# Reshaping a nanobody against a Hafnia DUF6973 protein

The surface this nanobody covers is a largely helical patch near the N-terminus of a DUF6973 domain-containing protein from Hafnia. It mixes hydrophobic side chains with a neighbouring glutamate and lysine. All structures and binding outcomes here came from computation, and none was measured.

Target sequence: MGLLQQFDMLSESEKLFVASNPYSAPVIRFSADEATQKTIQIFGHNGHNDMSDAFRHCYFAALLSRDLGYYDALDYLNAHERFPNNPREEKRMDMANNYVGADIGQTQRPNHELAELCLKAAQGGRLVHF

Starting nanobody: EVQLVESGGGLVQPGGSLRLSCAASGSISSILAAAWYRQAPGKGRELVAGITDRGSTKYADSVKGRFTISRDNAKNTLYLQMNSLRPEDTAVYYCAFLVLDSEENLIPHYWGQGTLVTVSS

Predicted structure:
């Protein structure tokens, strides 16, 4: 039952990015799943606009930046945030956290170390949340 | 198993036109996006054009205004109309589909043998 709902959530730019970078699809899928699972492991929930959301964006961006490269990761993340009806203030917050994560991903560390760096960023006030 | 088949290539003079087609040889459920790529001899494969299920498009700068990507949703067929062809458009052209399968996985289907376009006097 989630197939049709997920089509409505994907931005047109995101679809074009993946079609234009076909080797990126498995990286994006695995990174999204990993970021969600780690968020639930650390925070006990997968929230919206709270610190768990800020961490998830940071960690997802870090995984993509490490595995796709900094510029391709940001291109994808910009496209991802253009989904329909994304409130302007939430987009700004999400992109701020994406930039922090993309910087962290350049350290080229294993998943758990990237997650620790993103968690430290959240705890140290470097991430934006409501 | 799905196989993509490109067709419509050929020899054409500069300034001429060709229309390429890409069809799937098996069942495909939901195509989210599709793209044309090309590869000239001795070069890497590059994006030519992409299109989404809702009709949003993207073109390489070198082909904007000359090429038009389109799709026939009823037949799951992708097209590339190539006008004002130039010798630098000479390449093997390939297609790819991005599909969402029944388990919500994003599955790329990569190109077949390709179709050769030669633009020469």
């Amino acid at each position: 039952m989630g197939l049709l709902q997920q089509f409505d959530m994907l931005s047109e730019s995101e679809k074009l990015f993946v079609a234009s970078n076909p080797y990126s699809a498995p990286v994006i899928r695995f990174s999204a799943d990993e970021a969600t699972q780690k968020t639930i492991q650390i925070f006990g929930h997968n929230g919206h606009n709270d610190m768990s959301d800020a961490f998830r964006h940071c960690y997802f961006a870090a995984l993509l930046s490490r595995d796709l490269g900094y510029y391709d990761a940001l291109d994808y993340l910009n496209a991802h945030e253009r989904f329909p009806n994304n409130p302007r203030e939430e987009k700004r917050m999400d992109m701020a956290n994406n930039y922090v994560g993309a910087d962290i991903g350049q350290t080229q560390r294993p998943n758990h170390e990237l997650a620790e760096l993103c968690l430290k960023a959240a705890q140290g006030g470097r991430l934006v949340h409501f | 198993e799905v196989q993509l088949v490109e067709s419509g290539g050929g020899l054409v003079q500069p300034g001429g036109s060709l229309r390429l087609s890409c069809a799937a040889s098996g069942s495909i459920s939901s195509i989210l996006a599709a793209a044309w790529y090309r590869q000239a001899p001795g070069k890497g494969r590059e994006l030519v054009a992409g299109i989404t299920d809702r009709g949003s498009t993207k073109y390489a700068d070198s082909v904007k205004g000359r090429f038009t990507i389109s799709r026939d949703n009823a037949k799951n067929t992708l097209y590339l109309q190539m006008n004002s062809l130039r010798p630098e458009d000479t390449a093997v052209y390939y297609c790819a589909f991005l599909v969402l399968d029944s388990e919500e996985n994003l599955i790329p289907h990569y190109w077949g043998q390709g179709t050769l376009v030669t633009v020469s006097s």

Residues are numbered sequentially along each chain, not by an antibody scheme. Every substitution is in the nanobody, and each mutant was built on, and compared with, the best design so far.

## A33L, K58S, N105S and L106F

A33 in CDR1 rested against target K15, and K58 in CDR2 against target L16. In CDR3, N105 grazed target R29, while L106 had no steady partner. The predicted effect was negative, and the mutant had no reliable pose. Leucine may have crowded K15, or serine may have been too short to reach L16.

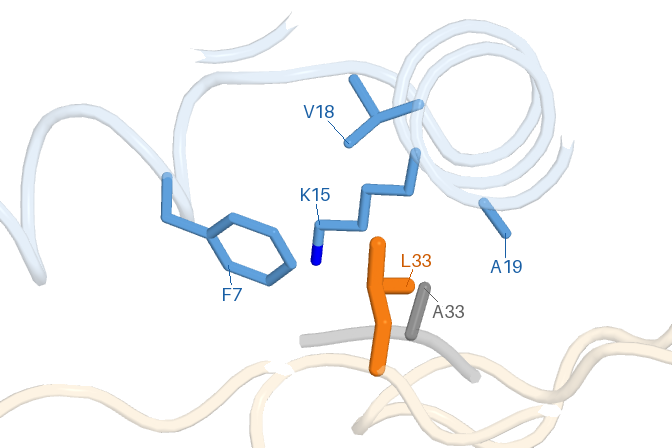
A33L near target F7, K15, V18 and A19, with the old side chain gray, the new one orange and target residues blue. Throughout, dashed lines are the polar contacts of just the one model drawn; the description keeps to bonds found in a majority of the models.

## L100I and Y110S

Both sites lay in CDR3, where L100 leaned on target F7 and Y110 made no lasting target contact. This pair came out behind in the prediction, without a trustworthy pose. Isoleucine branches closer to the backbone than leucine and may have fitted the ring less well, though losing the tyrosine could also have mattered.

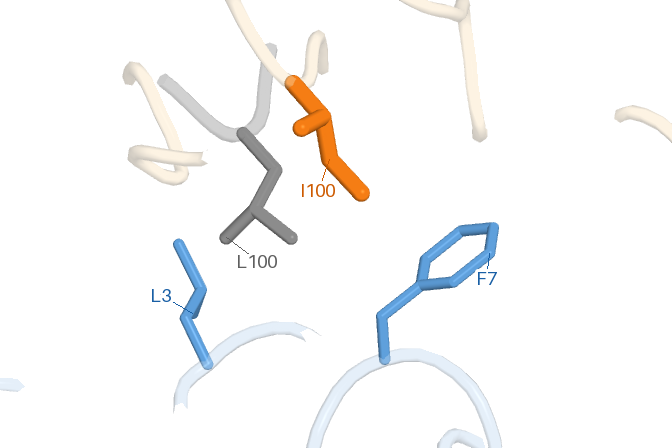
L100I beside target L3 and F7.

## L32P and G50Y

L32 in CDR1 also met target F7, and G50 in CDR2 just brushed target L16. The mutant fell behind in the prediction, and its placement was uncertain. Proline could have distorted CDR1, and tyrosine probably needed more room than the glycine site offered.

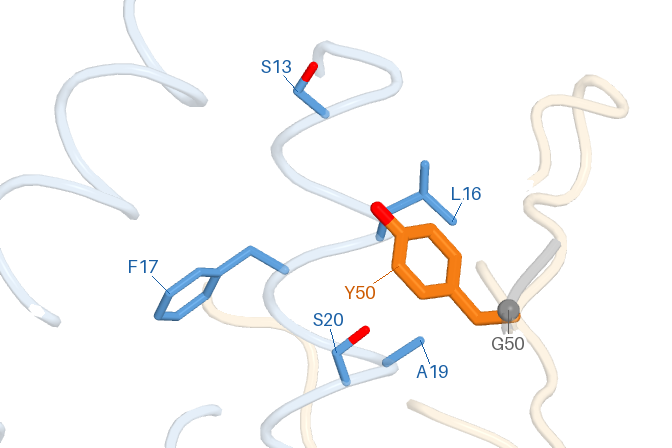
G50Y laid onto the earlier design's pose, near target L16, F17, A19 and S20.

## L32N, A34G, L100T and D101P

This mutant replaced both leucines touching target F7. It also changed A34 in CDR1, which skimmed target A19, and D101 in CDR3, which had no regular partner. The predicted effect was negative, with no dependable pose. Two polar replacements plausibly made poor company for an aromatic ring, while glycine and proline may have disturbed the loops.

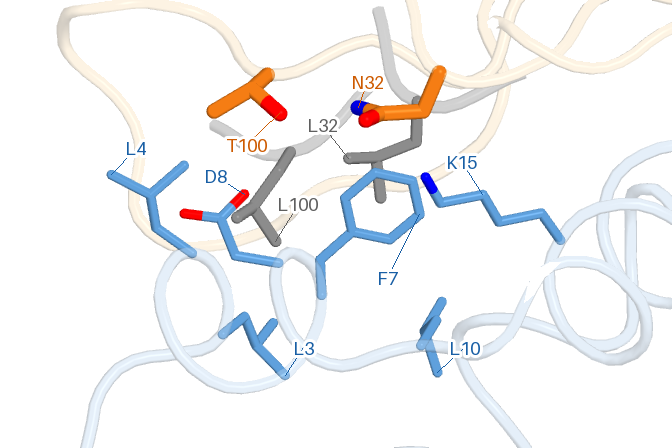
L32N and L100T around target F7, D8, L10 and K15.

## D53E and L100I

D53 in CDR2 formed a salt bridge with target K15 while sitting near the like-charged target E12, and L100 lay against target F7. The prediction put the mutant behind and left its pose unresolved. Both changes were conservative, but this second setback involving L100I hinted that shape mattered beside F7.

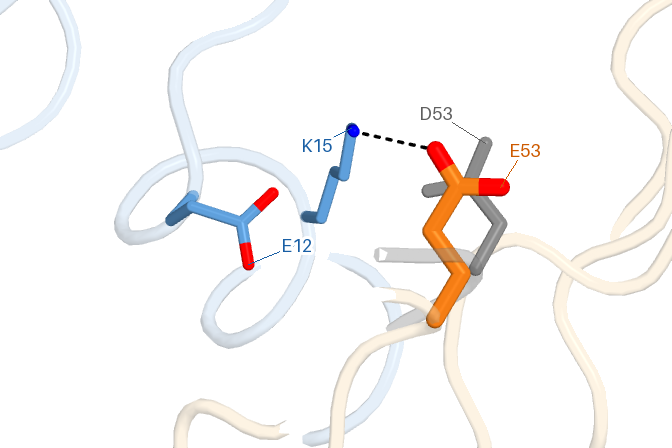
D53E next to target E12 and K15.

## S30I and D101W

S30 in CDR1 made only glancing contact with target F7, and D101 made no steady target contact. Enlarging both had a negative predicted effect. No convincing pose emerged, and the old contacts offered no explanation.

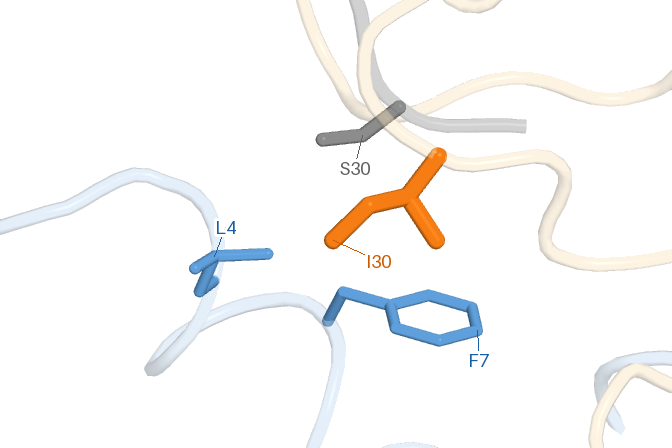
S30I near target L4 and F7.

## D53R, R54S, E104D and P108V

In CDR2, D53 paired with target K15, and R54 lay on target E12, close to the positive charge of K15. In CDR3, E104 had no steady partner and P108 brushed target P22 and A25. The predicted effect was roughly neutral, so the starting design was retained.

The pose shifted. R53 reached target L4 and F7 and formed a salt bridge with D8, while S54 hydrogen-bonded to target E12. D104 met target L3, and V108 met target P22 and P26. However, nanobody T52 lost its hold on E12, and framework Y37 lost its hydrogen bond to the target A19 backbone. Gains and losses apparently cancelled.

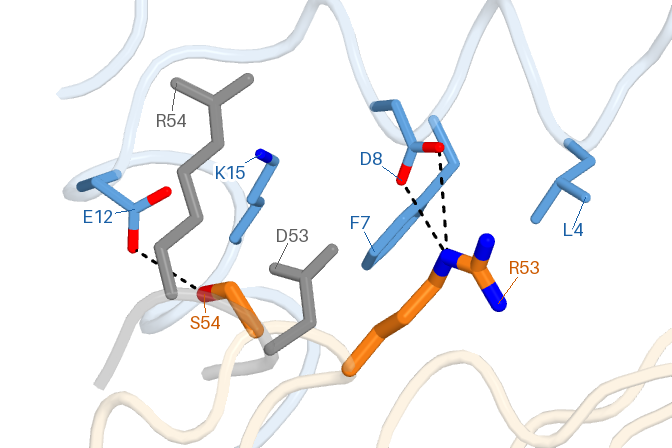
D53R and R54S with target F7, D8, E12 and K15.

## G55I and N105Y

G55 in CDR2 sat at the fringe of target E12, and N105 at the fringe of target R29. The mutant came out behind in the prediction and lacked a credible pose. Isoleucine may have strained a turn that suited glycine, and tyrosine offered R29 no opposite charge.

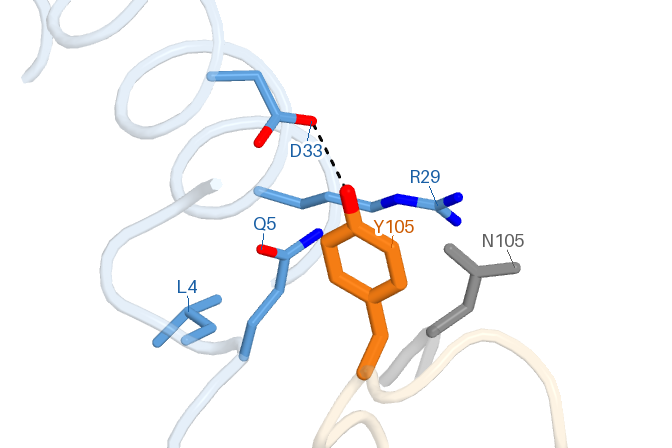
N105Y near target L4, Q5, R29 and D33.

## G50A and N105D

G50 lightly touched target L16, as N105 did target R29. The predicted effect was positive, and this became the best design so far.

A50 brushed target L16, A19 and S20, so a methyl group seemed to fit where tyrosine may not have. D105 formed a salt bridge with R29, and neighbouring nanobody L106 gained contact with target F7. The charge pair was the likelier contributor, although neither substitution was tested alone.

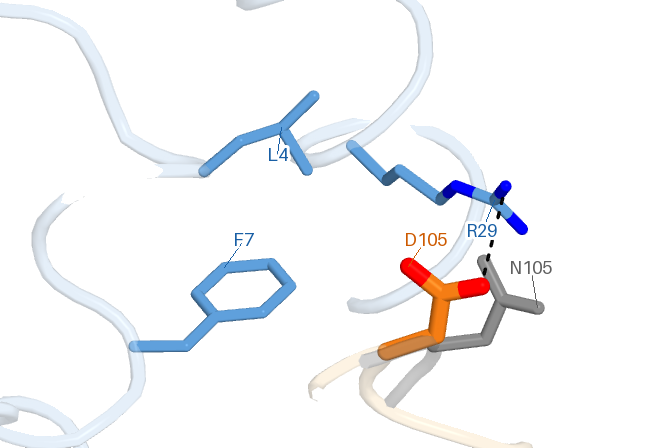
N105D with target L4, F7 and R29.

## T52N and R54N

T52 in CDR2 hydrogen-bonded to target E12 and nestled against E12, K15 and L16, while R54 lay on E12. The predicted effect was strongly negative, leaving no reliable pose. Asparagine probably could not reproduce threonine's compact pairing of hydroxyl and methyl groups. Losing arginine seemed less suspect, since the R54S mutant had held level.

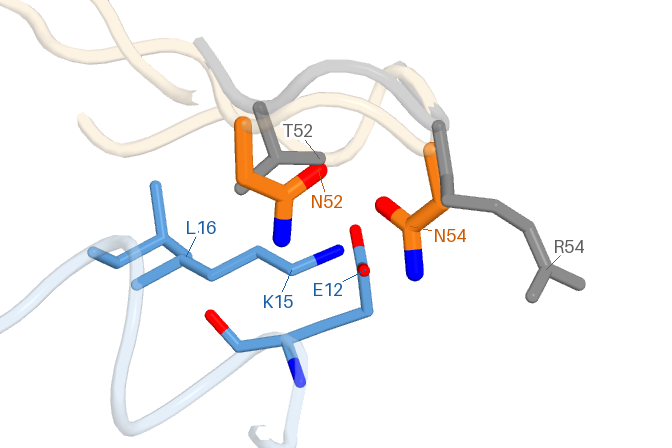
T52N and R54N laid onto the earlier design's pose, beside target E12, K15 and L16.

## A34M, R54G, I107L and H109W

Neither A34 nor CDR3 residue I107 had a steady target contact in the best design so far. R54 rested on target E12, and H109 in CDR3 on target V18 and P22. This mutant came out far ahead in the prediction, and all four substitutions were carried forward.

L107 now reached target F7 and A25. W109 covered target A19 and P22 and hydrogen-bonded to the P22 backbone. M34 had no steady target partner, and G54 only skimmed E12. Elsewhere, nanobody K58 gained a hydrogen bond to target S20, and L100 took up contact with F7 as L106 lost it. Fuller hydrophobic coverage was a plausible cause, but the credit could not be divided.

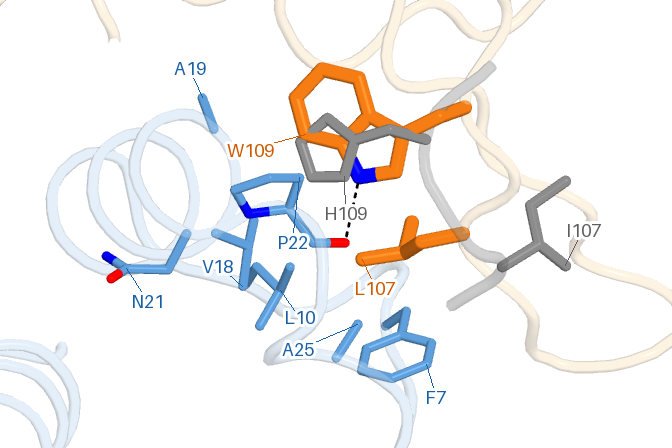
H109W and I107L against target F7, V18, A19, P22 and A25.

## G55S and S56T

G55 grazed target E12, while its CDR2 neighbour S56 hydrogen-bonded to E12 and touched target L16. The predicted effect was negative. S55 and T56 kept essentially the same contacts, so these did not explain the decline. A backbone preference for glycine at 55 would fit both this mutant and the one with G55I.

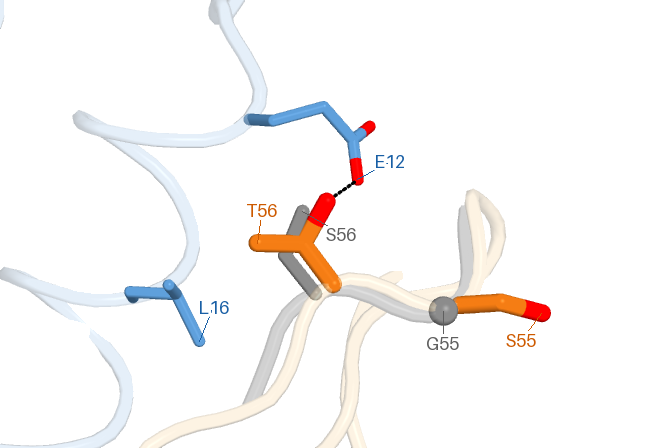
S56T and G55S beside target E12 and L16.

## S56L, D105V, L107I and W109I

S56 hydrogen-bonded to target E12. D105 held its salt bridge to target R29, touched Q6 and hydrogen-bonded to the F7 backbone. L107 lay on target F7 and A25, and W109 on target A19 and P22. The prediction placed this mutant far behind.

L56 and V105 still touched E12 and R29 respectively, but could not supply the polar bonds. I107 had no steady contact, and I109 kept only P22. Losing polar anchors and hydrophobic coverage together probably outweighed a few gains elsewhere.

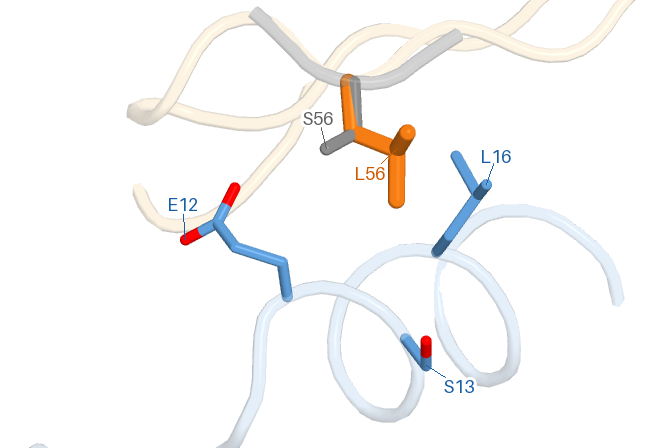
S56L near target E12, S13 and L16.

## S56T and L98I

S56 bonded to target E12 and touched L16, while L98 in CDR3 sat against target V18. The pair came out ahead in the prediction and was kept.

T56 preserved the hydrogen bond and fitted against both E12 and L16. I98 met target A19 instead of V18, and nanobody L32 gained target L10. Because S56T had also appeared in a mutant that fell behind, its partner substitution seemed to matter: L98I may have helped, G55S may have hurt, or both.

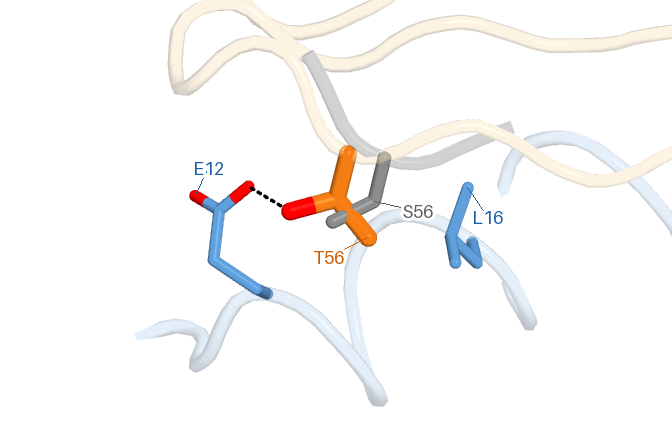
S56T with target E12 and L16.

## T56Y, L100A, L106F and L107F

T56 bonded to target E12 and touched L16. L100 lay on target F7 and D8, L106 grazed F7, and L107 met F7 and A25. The predicted effect was heavily negative, and the mutant was discarded.

F106 spread over target F7, A25, P26 and R29, and F107 added target L10. But Y56 lost the hydrogen bond, A100 lost steady contact, and nanobody D105 let go of target Q6 and the F7 backbone. The extra aromatic contact apparently could not compensate.

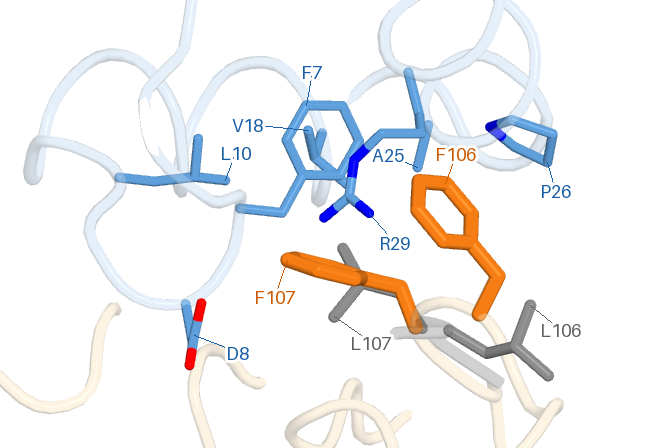
L107F and L106F near target F7, L10, A25, P26 and R29.

## The final design

The best design overall carried A34M, G50A, R54G, S56T, L98I, D105 in place of N105, I107L and H109W. It came out far ahead of the start in the prediction, with a confidently modelled interface.

Final sequence: EVQLVESGGGLVQPGGSLRLSCAASGSISSILAMAWYRQAPGKGRELVAAITDGGTTKYADSVKGRFTISRDNAKNTLYLQMNSLRPEDTAVYYCAFIVLDSEEDLLPWYWGQGTLVTVSS

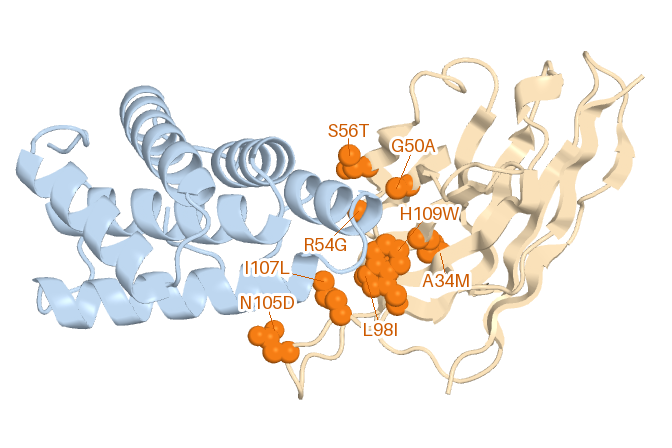
The final complex, with the target pale blue, the nanobody pale orange and side chains that differ from the start as orange spheres.

## What this target wants

The predictions favored fitted hydrophobic side chains: leucines at nanobody 100 and 107 around target F7, leucine at 32 against L10 and K15, isoleucine at 98 on A19, and tryptophan at 109 over A19 and P22. In the framework, Y37 bonded to the target A19 backbone and L47 met target S20.

They also favored matched polar partners: threonines at 52 and 56 for target E12, aspartate at 53 for K15, lysine at 58 for S20, and aspartate at 105 for R29.

Substitutions mostly came in groups, so individual lessons remain inferences. With that caveat, the predictions argued against bulk at 50, replacing G55 or L100, and trading the polar groups at 52, 56 or 105 for side chains that cannot make the same bonds.